Side-chain edits to a minibinder against a DUF3168 domain-containing protein

The surface that the binder covered on its target, a DUF3168 domain-containing protein, consisted mainly of β-strands, bordered by loops and a short stretch of helix. It mixed aromatic and aliphatic side chains with several acidic ones. The binder, a miniprotein of 66 residues, lay across it with two helices. All structures and changes in binding described here were computed, and none was measured in the laboratory.

Target sequence: MSVALHEQMPPNAIVMMLAHLAPLGPCEMERNPDDPLPFRQVNMIDGTYDANLFYCTAVLSIHTFGATITEAQREGAKTDQRIMLLGSQIVDVPMPDGTVANIDYLDFQQLSTLREYKADNAFRLKAICELGLSFI

Starting binder sequence: HYSPEERQRRAYIRVLIRIARKAIEHLEKKLSVLSAQGISEADRQNLESRIAHHKEVLAKMEALLQ

A model of the two together, with the target as the first chain:
């Protein structure tokens, strides 16, 4: 039996982005000092949810780490390019629970930009984007 | 002038209007670009359905601010 669209829970924005970026390499919500480089980290900065209208938005920060500035910049460009696919194409993101997630919009607020990071000899870039999540 | 409670409700409605407008804009652009490249009927119907939903929400929310 299919569940009506308005009766489904919206996809988890962090989980969706982790799944979408996973083909680029290790991508998690937390980075440990022992994690290999390059590495990506996804955090939620903000969000809006309205169950009656099936509106779910999230503002995410996506961090790309590299062992050198050159690696971080190259990997950050891959991060940004892959995120941009969500806005330019129809992307069905397979979720760990077996469902499929889509977005209704992407607002890429900040492309990956080098940020000061003083731990474990890594360089970090930070991107910021807003996603409108869809149940369809 | 509106009461504090009414100002808060109206501010929330404006957030929903902004979300709906963003969704319509991005989905219409995606539909336009993909249609020029050759879009499947299933994908076209999917995008059009999403656009229609957001337009309906937008109209309802704008009416609440009258």
């Amino acid at each position: 039996m299919s569940v009506a669209l308005h009766e489904q829970m919206p996809p988890n924005a962090i989980v969706m982005m982790l799944a979408h970026l996973a083909p680029l390499g290790p991508c998690e919500m937390e980075r440990n000092p022992d994690d290999p480089l390059p590495f990506r980290q996804v955090n939620m900065i903000d969000g809006t949810y309205d169950a009656n209208l099936f509106y779910c938005t999230a503002v995410l920060s996506i961090h790309t780490f590299g062992a050198t500035i050159t690696e971080a910049q190259r990997e950050g460009a891959k991060t940004d390019q892959r995120i941009m696919l969500l806005g330019s194409q129809i992307v069905d993101v397979p979720m760990p629970d077996g469902t499929v997630a889509n977005i209704d919009y992407l607002d890429f607020q900040q492309l990956s930009t080098l940020r000061e990071y003083k731990a474990d000899n890594a360089f970090r870039l930070k991107a910021i984007c807003e996603l409108g999540l869809s149940f369809i | 002038h509106y009461s504090p409670e009414e100002r808060q409700r109206r501010a929330y409605i404006r957030v929903l209007i902004r979300i709906a407008r963003k969704a319509i804009e991005h989905l219409e652009k995606k539909l336009s670009v993909l249609s020029a490249q050759g879009i499947s009927e299933a994908d076209r119907q999917n995008l059009e359905s999403r656009i229609a939903h957001h337009k309906e929400v937008l109209a309802k929310m704008e009416a609440l601010l009258q």

The binder's first helix ran from the target's Asp50 and Leu53, past Tyr55 and Tyr105, to the loop bearing Gln89 and Ile90. The second returned alongside it, meeting the target's Ile90, Asp104, Tyr55 and Leu53. A script chose the edits, all in the binder, and each mutant was made from and compared with the incumbent, the best design up to that point.

The first mutant had serine in place of Leu27, which rested against the target's Asp104 from the first helix. It was predicted to bind worse. Serine scarcely reached Asp104, and the binder's Arg50 lost its hydrogen bond to the target's Asn102. Leucine's bulk probably helped to hold this region together.

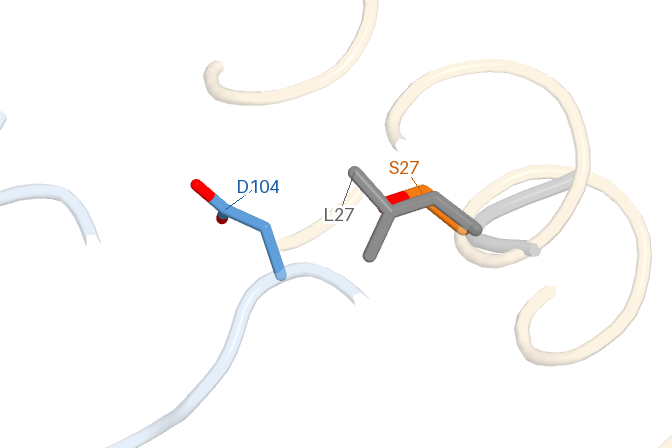
Serine in place of Leu27 near the target's Asp104, with the old side chain in gray, the new one in orange and target residues in blue. Only one of the repeated predictions is pictured each time, with dashes for its possible hydrogen bonds; the text goes by what most predictions agree on, which may be fewer bonds.

The next mutant combined phenylalanine in place of Ala23, leucine in place of Asp43 and isoleucine in place of His54. On the target, Ala23 grazed Asp104 and Tyr105, Asp43 touched Ile90, and His54 lay against Tyr55 and Asp104, hydrogen bonding to both. Predicted affinity decreased sharply, and the binder could not be placed reliably. Crowding at position 23 and lost hydrogen bonds at 54 were both plausible causes, but this mutant could not separate them.

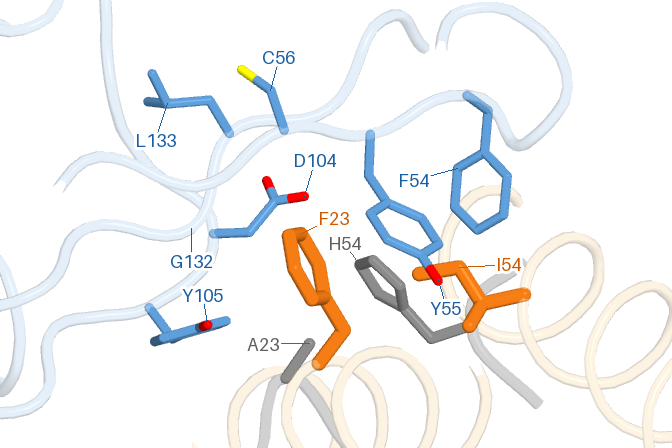
Phenylalanine in place of Ala23 and isoleucine in place of His54, with target residues including Tyr55, Asp104 and Tyr105.

Glycine was then put in place of Lys29, a first-helix residue with no lasting contact with the target. This mutant was predicted to bind better and became the incumbent. Glycine made no steady contact either, and it usually destabilizes helices, so the gain had no evident structural explanation.

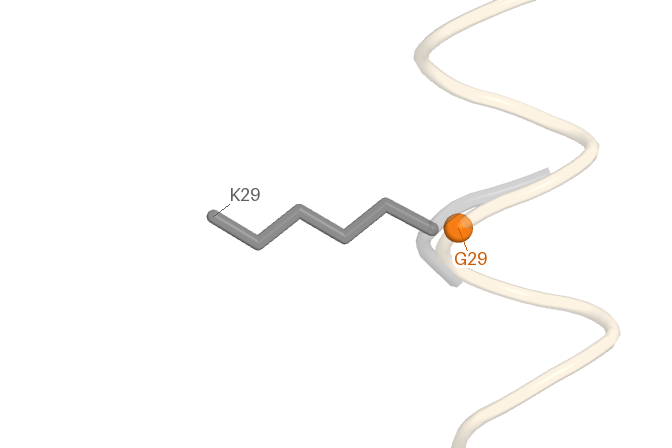
Glycine in place of Lys29, with no target residue close enough to be drawn.

Leucine in place of Ile19 changed a first-helix side chain that sat against the target's Thr48, Tyr55 and Thr57. The result was a large decrease in predicted affinity. Leucine kept Tyr55 and Thr57 but missed Thr48. The binder's Arg50 exchanged its bond to the target's Asn102 for contact with Ile136, and the incumbent's salt bridge from Arg18 to the target's Glu130 disappeared. As the two side chains are isomers, the site seemed sensitive to shape, favoring isoleucine's branch close to the backbone.

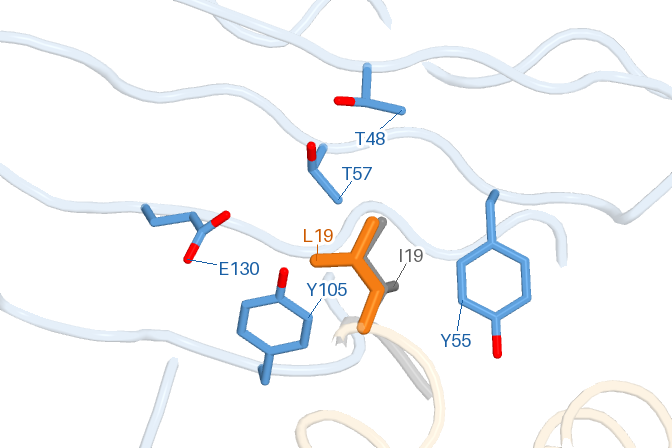
Leucine in place of Ile19, with the target's Thr48, Tyr55, Thr57, Tyr105 and Glu130.

Another mutant carried threonine in place of Ile19, glycine in place of Lys30 and threonine in place of Arg50. Ile19 occupied the site just described, while Lys30 hydrogen bonded to the backbone of the target's Leu86 and Gln89. Arg50 formed a salt bridge with the target's Asp104 and hydrogen bonds to Asn102 and the Ile103 backbone. The mutant was predicted to bind far worse, with no dependable placement. Shorter residues presumably could not replace the long cationic ones, although no edit could be blamed individually.

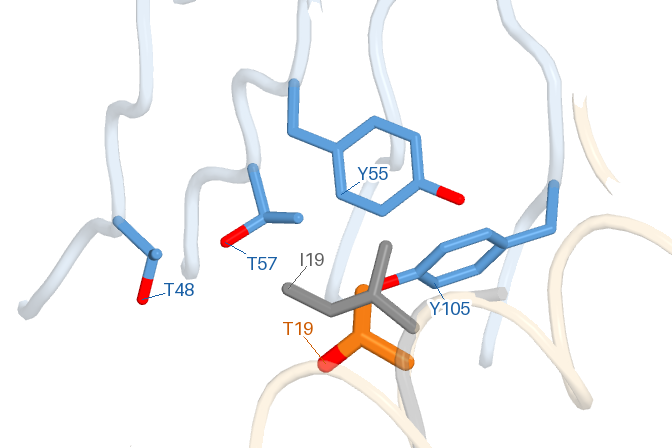
Threonine in place of Ile19, laid onto the earlier design's pose, with the target's Thr48, Tyr55, Thr57 and Tyr105.

Isoleucine was tested in place of Ala20, whose methyl group met the target's Tyr55. Predicted affinity decreased greatly. The new residue still touched Tyr55, but the binder's neighboring Ile19 lost both Tyr55 and Thr48, and its Arg18 parted from the target's Glu130. The larger side chain may have wedged the helix away from the strands.

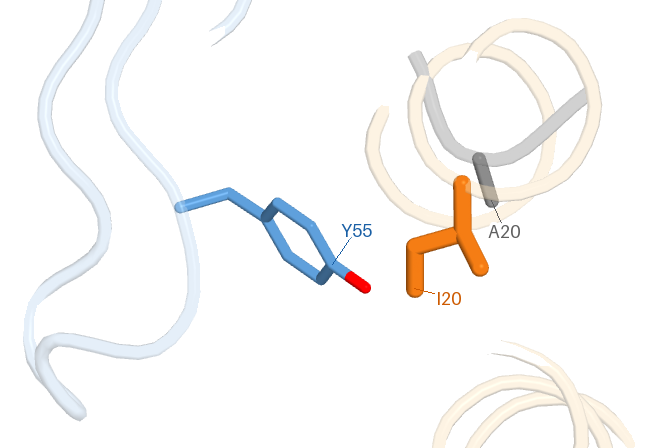
Isoleucine in place of Ala20, beside the target's Tyr55.

Alanine in place of Ile19 shortened the side chain that met the target's Thr48, Tyr55 and Thr57. This mutant was predicted to bind worse. Alanine touched Tyr55 and Tyr105 but neither threonine, while the binder's Leu16 and Arg18 lost the target's Leu53 and Glu130, respectively. The penalty was smaller than with leucine, suggesting that underfilling this site cost less than filling it with an ill-fitting shape.

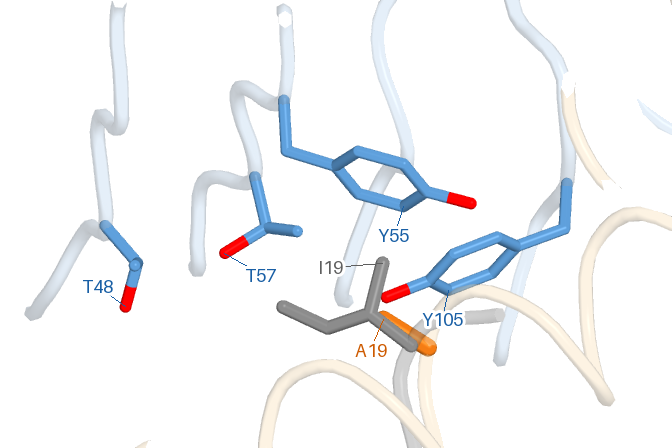
Alanine in place of Ile19, with the target's Thr48, Tyr55, Thr57 and Tyr105.

Isoleucine in place of His54 was next examined alone, at the second-helix position that hydrogen bonded to the target's Tyr55 and Asp104. Predicted affinity decreased steeply, and no trustworthy complex emerged. This edit thus sufficed for a loss like that of the earlier triple mutant containing it. Histidine can both donate and accept hydrogen bonds, whereas a hydrocarbon would probably leave the target's hydroxyl and carboxylate covered but unpartnered.

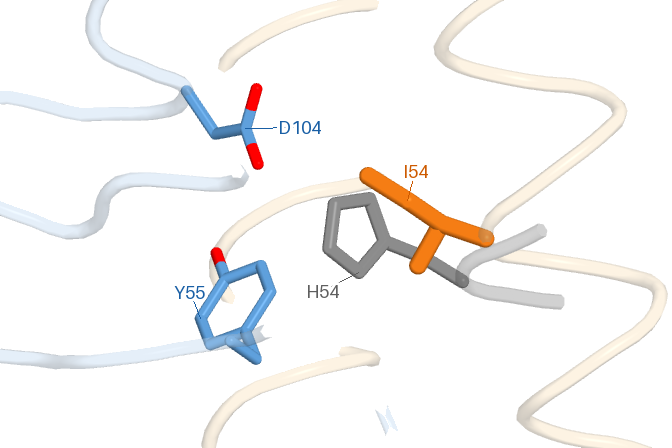
Isoleucine in place of His54, with the target's Tyr55 and Asp104.

Asparagine in place of Arg18, phenylalanine in place of Ala20 and serine in place of Arg50 were introduced together. The original residues paired with the target's Glu130, touched Tyr55 and bound the Asn102 to Asp104 stretch, respectively. The combination was predicted to bind much worse, and its position on the target was uncertain. It removed positive charges facing acidic residues and added bulk where isoleucine had fared poorly, any of which might have contributed.

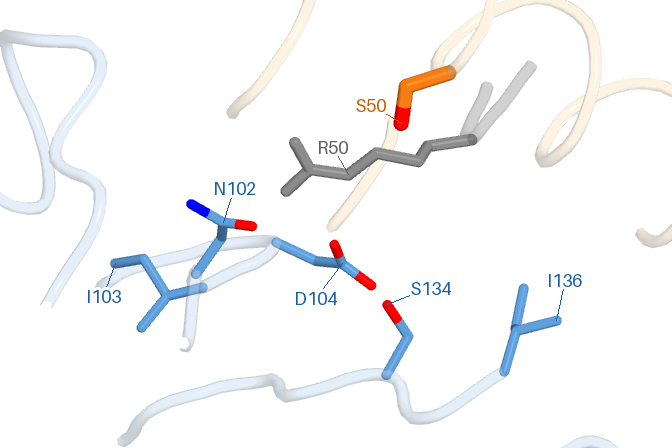
Serine in place of Arg50, with the target's Asn102, Ile103, Asp104, Ser134 and Ile136.

The following mutant had histidine in place of Leu27, phenylalanine in place of Leu34 and serine in place of Leu47. Leu27 leaned on the target's Asp104, and the other two leucines on Ile90. A large decrease in predicted affinity followed, again without a reliable arrangement of the chains. The edits may have disturbed nonpolar contacts with the target or between the binder's helices, but their separate effects were unresolved.

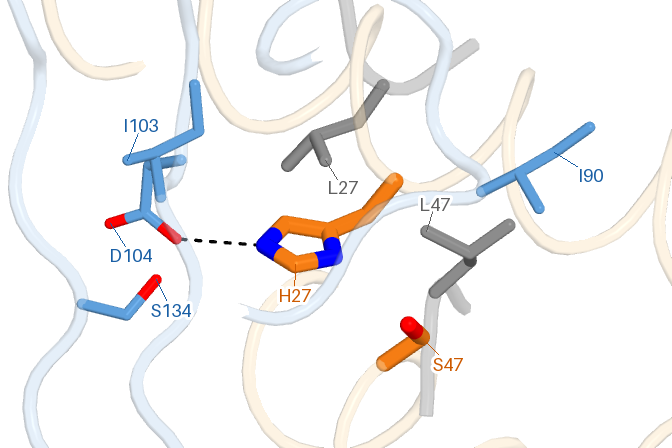
Histidine in place of Leu27 and serine in place of Leu47, with the target's Ile90, Ile103, Asp104 and Ser134.

Methionine in place of Leu16 altered a first-helix contact with the target's Leu53. Predicted affinity was essentially unchanged, and the incumbent stayed. Methionine kept that contact, so a flexible nonpolar chain of similar size apparently served equally well. The binder's Ile19 lost the target's Thr48 here too, which suggested that this contact alone did not explain the earlier decreases.

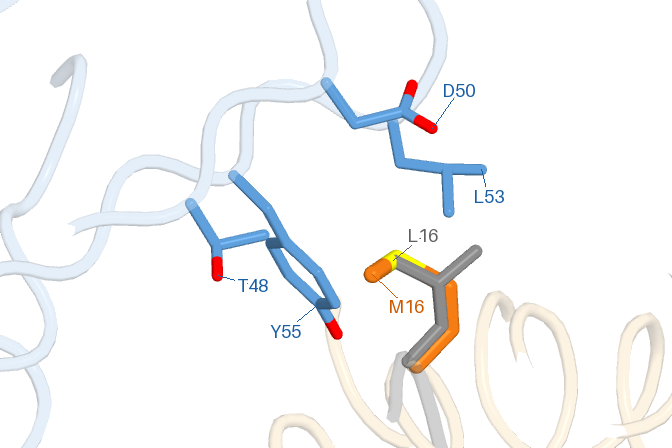
Methionine in place of Leu16, with the target's Thr48, Asp50, Leu53 and Tyr55.

Tryptophan in place of His54 put a larger ring where histidine had bridged the target's Tyr55 and Asp104. The mutant was predicted to bind far worse and could not be positioned with confidence. Tryptophan can donate a hydrogen bond, but it lacks histidine's accepting nitrogen and was probably too large for the space.

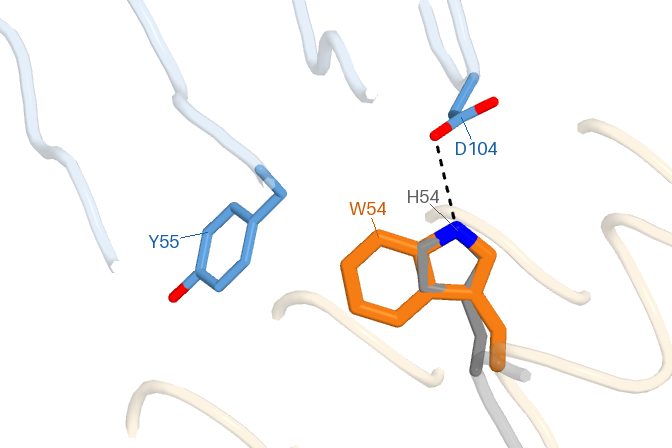
Tryptophan in place of His54, with the target's Tyr55 and Asp104.

Early in the first helix, methionine was put in place of Tyr12, which hydrogen bonded to the target's Asp50. Predicted affinity decreased. Methionine found no steady partner, and the binder's Ile19 and Val57 slipped from the target's Thr48 and Leu53, respectively. Tyrosine's hydroxyl, which methionine lacks, likely tethered this end of the interface.

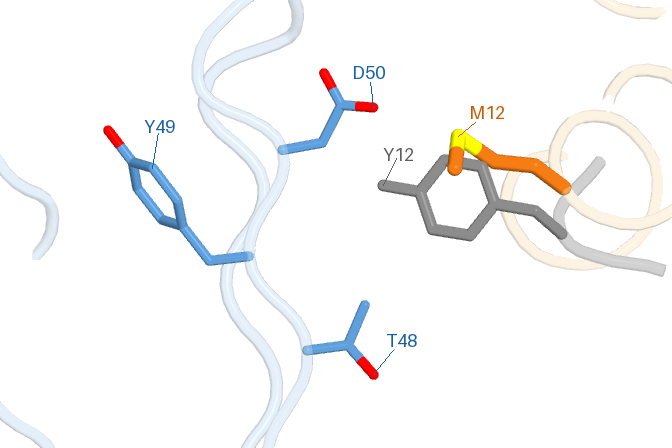
Methionine in place of Tyr12, with the target's Thr48, Tyr49 and Asp50.

Valine in place of His54 brought a small branched residue to the position bonded to the target's Tyr55 and Asp104. It was predicted to bind much worse, leaving the complex ill defined. Since small, medium and large replacements had all fared badly, size alone was an unlikely explanation, and histidine's particular hydrogen-bonding geometry seemed the more probable requirement.

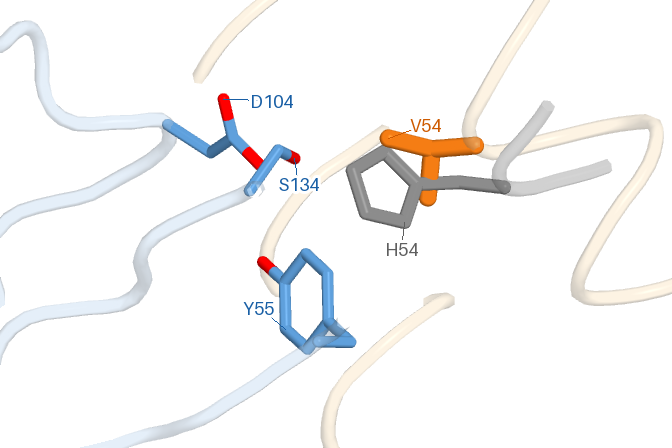
Valine in place of His54, with the target's Tyr55, Asp104 and Ser134.

In the loop between the helices, valine was tried in place of Ile39, which only brushed the target's Ile90. Predicted affinity remained about level, and the edit was not kept. Valine made the same glancing contact, so the missing carbon presumably mattered little.

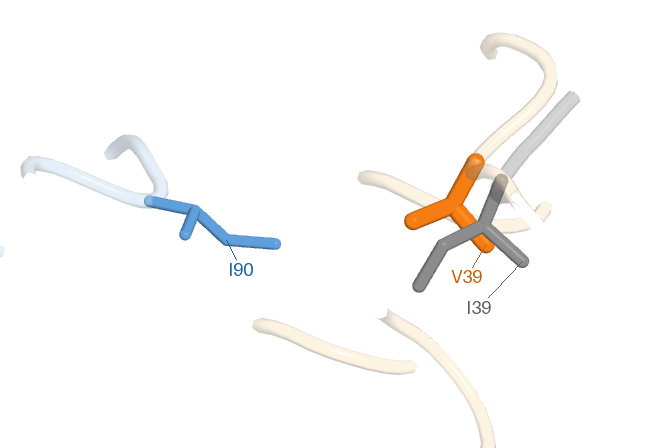
Valine in place of Ile39, near the target's Ile90.

Serine in place of His26 changed a first-helix residue that lay against the target's Gly87, Asp104 and Tyr105. Predicted affinity increased, and this mutant became the incumbent, carrying Ser26 along with Gly29. Serine kept Tyr105 and formed a hydrogen bond to the Asp104 backbone, while the binder's His54 ceased to press against Asp104 but stayed hydrogen bonded to it. A bond to the target's main chain appeared to be worth more here than the ring's broader contact.

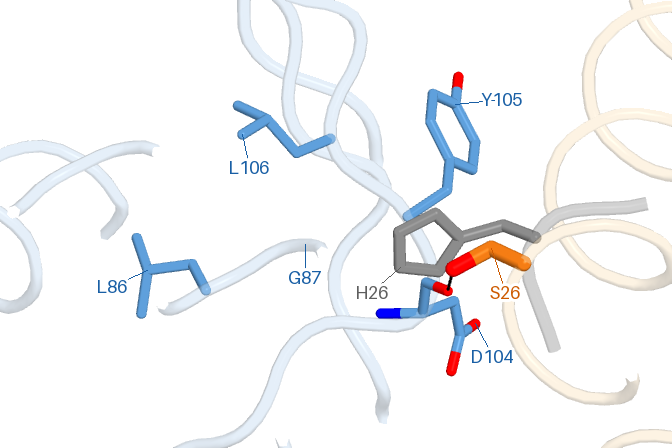
Serine in place of His26, with the target's Leu86, Gly87, Asp104, Tyr105 and Leu106.

Valine was then placed at the site of Leu16, which contacted the target's Leu53. The mutant was predicted to bind worse. Valine touched both Leu53 and Tyr55, but the binder's Ala20 lost Tyr55, and its His53 and Val57 lost their hold on the target's Leu53. Unlike leucine and methionine, valine is short and branches beside the backbone, which may have shifted how the helices sat.

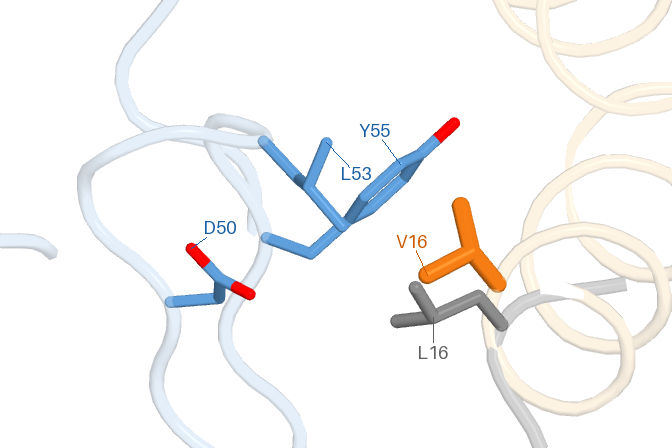
Valine in place of Leu16, with the target's Asp50, Leu53 and Tyr55.

Asparagine in place of His1 changed the binder's amino terminus, which had no persistent target contact. No appreciable change in affinity was predicted, and the incumbent stood. Asparagine likewise stayed clear of the target, consistent with a position outside the interface.

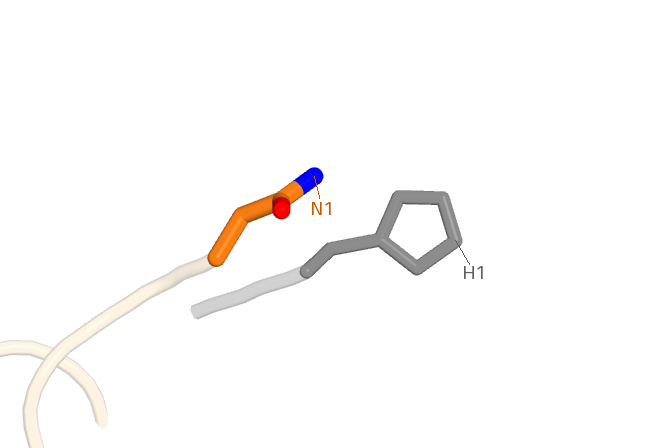
Asparagine in place of His1, with no target residue close enough to be drawn.

A further mutant joined asparagine in place of His1 with glutamine in place of Ser26 and lysine in place of Leu34. His1 had no steady partner, Ser26 touched the target's Tyr105 and bonded to the Asp104 backbone, and Leu34 touched Ile90. It was predicted to bind better, and all three edits were kept. Gln26 lay along the target's Tyr105 and Leu106 and hydrogen bonded to the Leu106 backbone, whereas Asn1 and Lys34 made no lasting contact. The binder's Lys30 now touched the target's Ile90 as Asp43 left it, and its Leu16 and Ile19 gained Tyr55 and Tyr105, respectively. Glutamine's longer reach to the main chain was a plausible cause, and Asn1 alone had been neutral, but the effects of Gln26 and Lys34 were not separated.

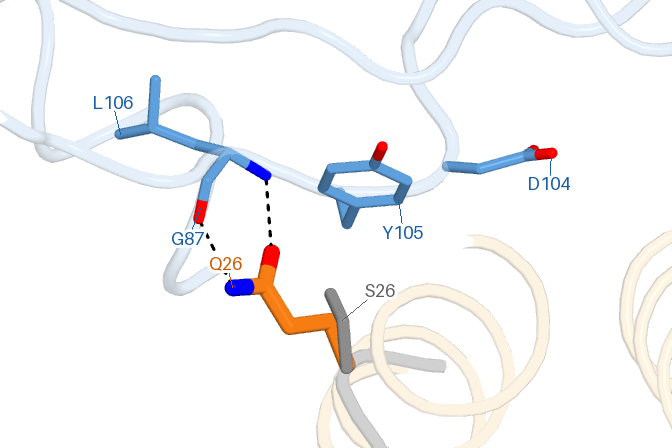
Glutamine in place of Ser26, with the target's Gly87, Asp104, Tyr105 and Leu106.

This mutant was the best design overall. It differed from the start by Asn1, Gln26, Gly29 and Lys34, had a confidently modelled interface, and was predicted to bind far better than the starting design.

Final binder sequence: NYSPEERQRRAYIRVLIRIARKAIEQLEGKLSVKSAQGISEADRQNLESRIAHHKEVLAKMEALLQ

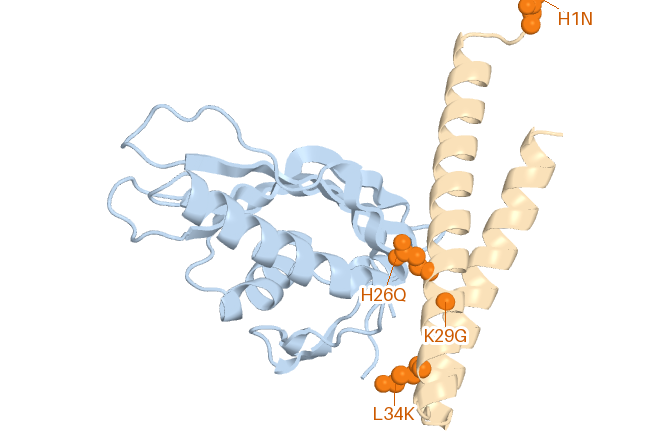
The whole final complex, with the target in pale blue, the binder in pale orange and the side chains that differ from the start as orange spheres.

Taken together, the predictions favored closely fitted nonpolar residues over the target's Leu53, Tyr55 and Thr57: leucine or methionine at binder position 16, isoleucine at 19 and a small residue at 20. They also favored histidine at 54 to bridge the target's Tyr55 and Asp104, leucine at 27 against Asp104, and tyrosine at 12 to bond with Asp50. Position 26 did best with serine or glutamine, each hydrogen bonding to the target's backbone beside Tyr105.

The best model also set the binder's Arg18, Lys22 and Arg50 against the target's acidic Glu130, Asp107 and Asp104, with Lys30 bonding to the target's backbone and Leu47 covering Ile90, although none of these was edited alone. Binder positions 1 and 39 tolerated the changes tried, and the benefit of glycine at 29 remained unexplained. The predictions argued against replacing His54, reshaping or shortening Ile19, enlarging Ala20, shortening Leu16 or Leu27, and giving up the hydrogen bond from Tyr12.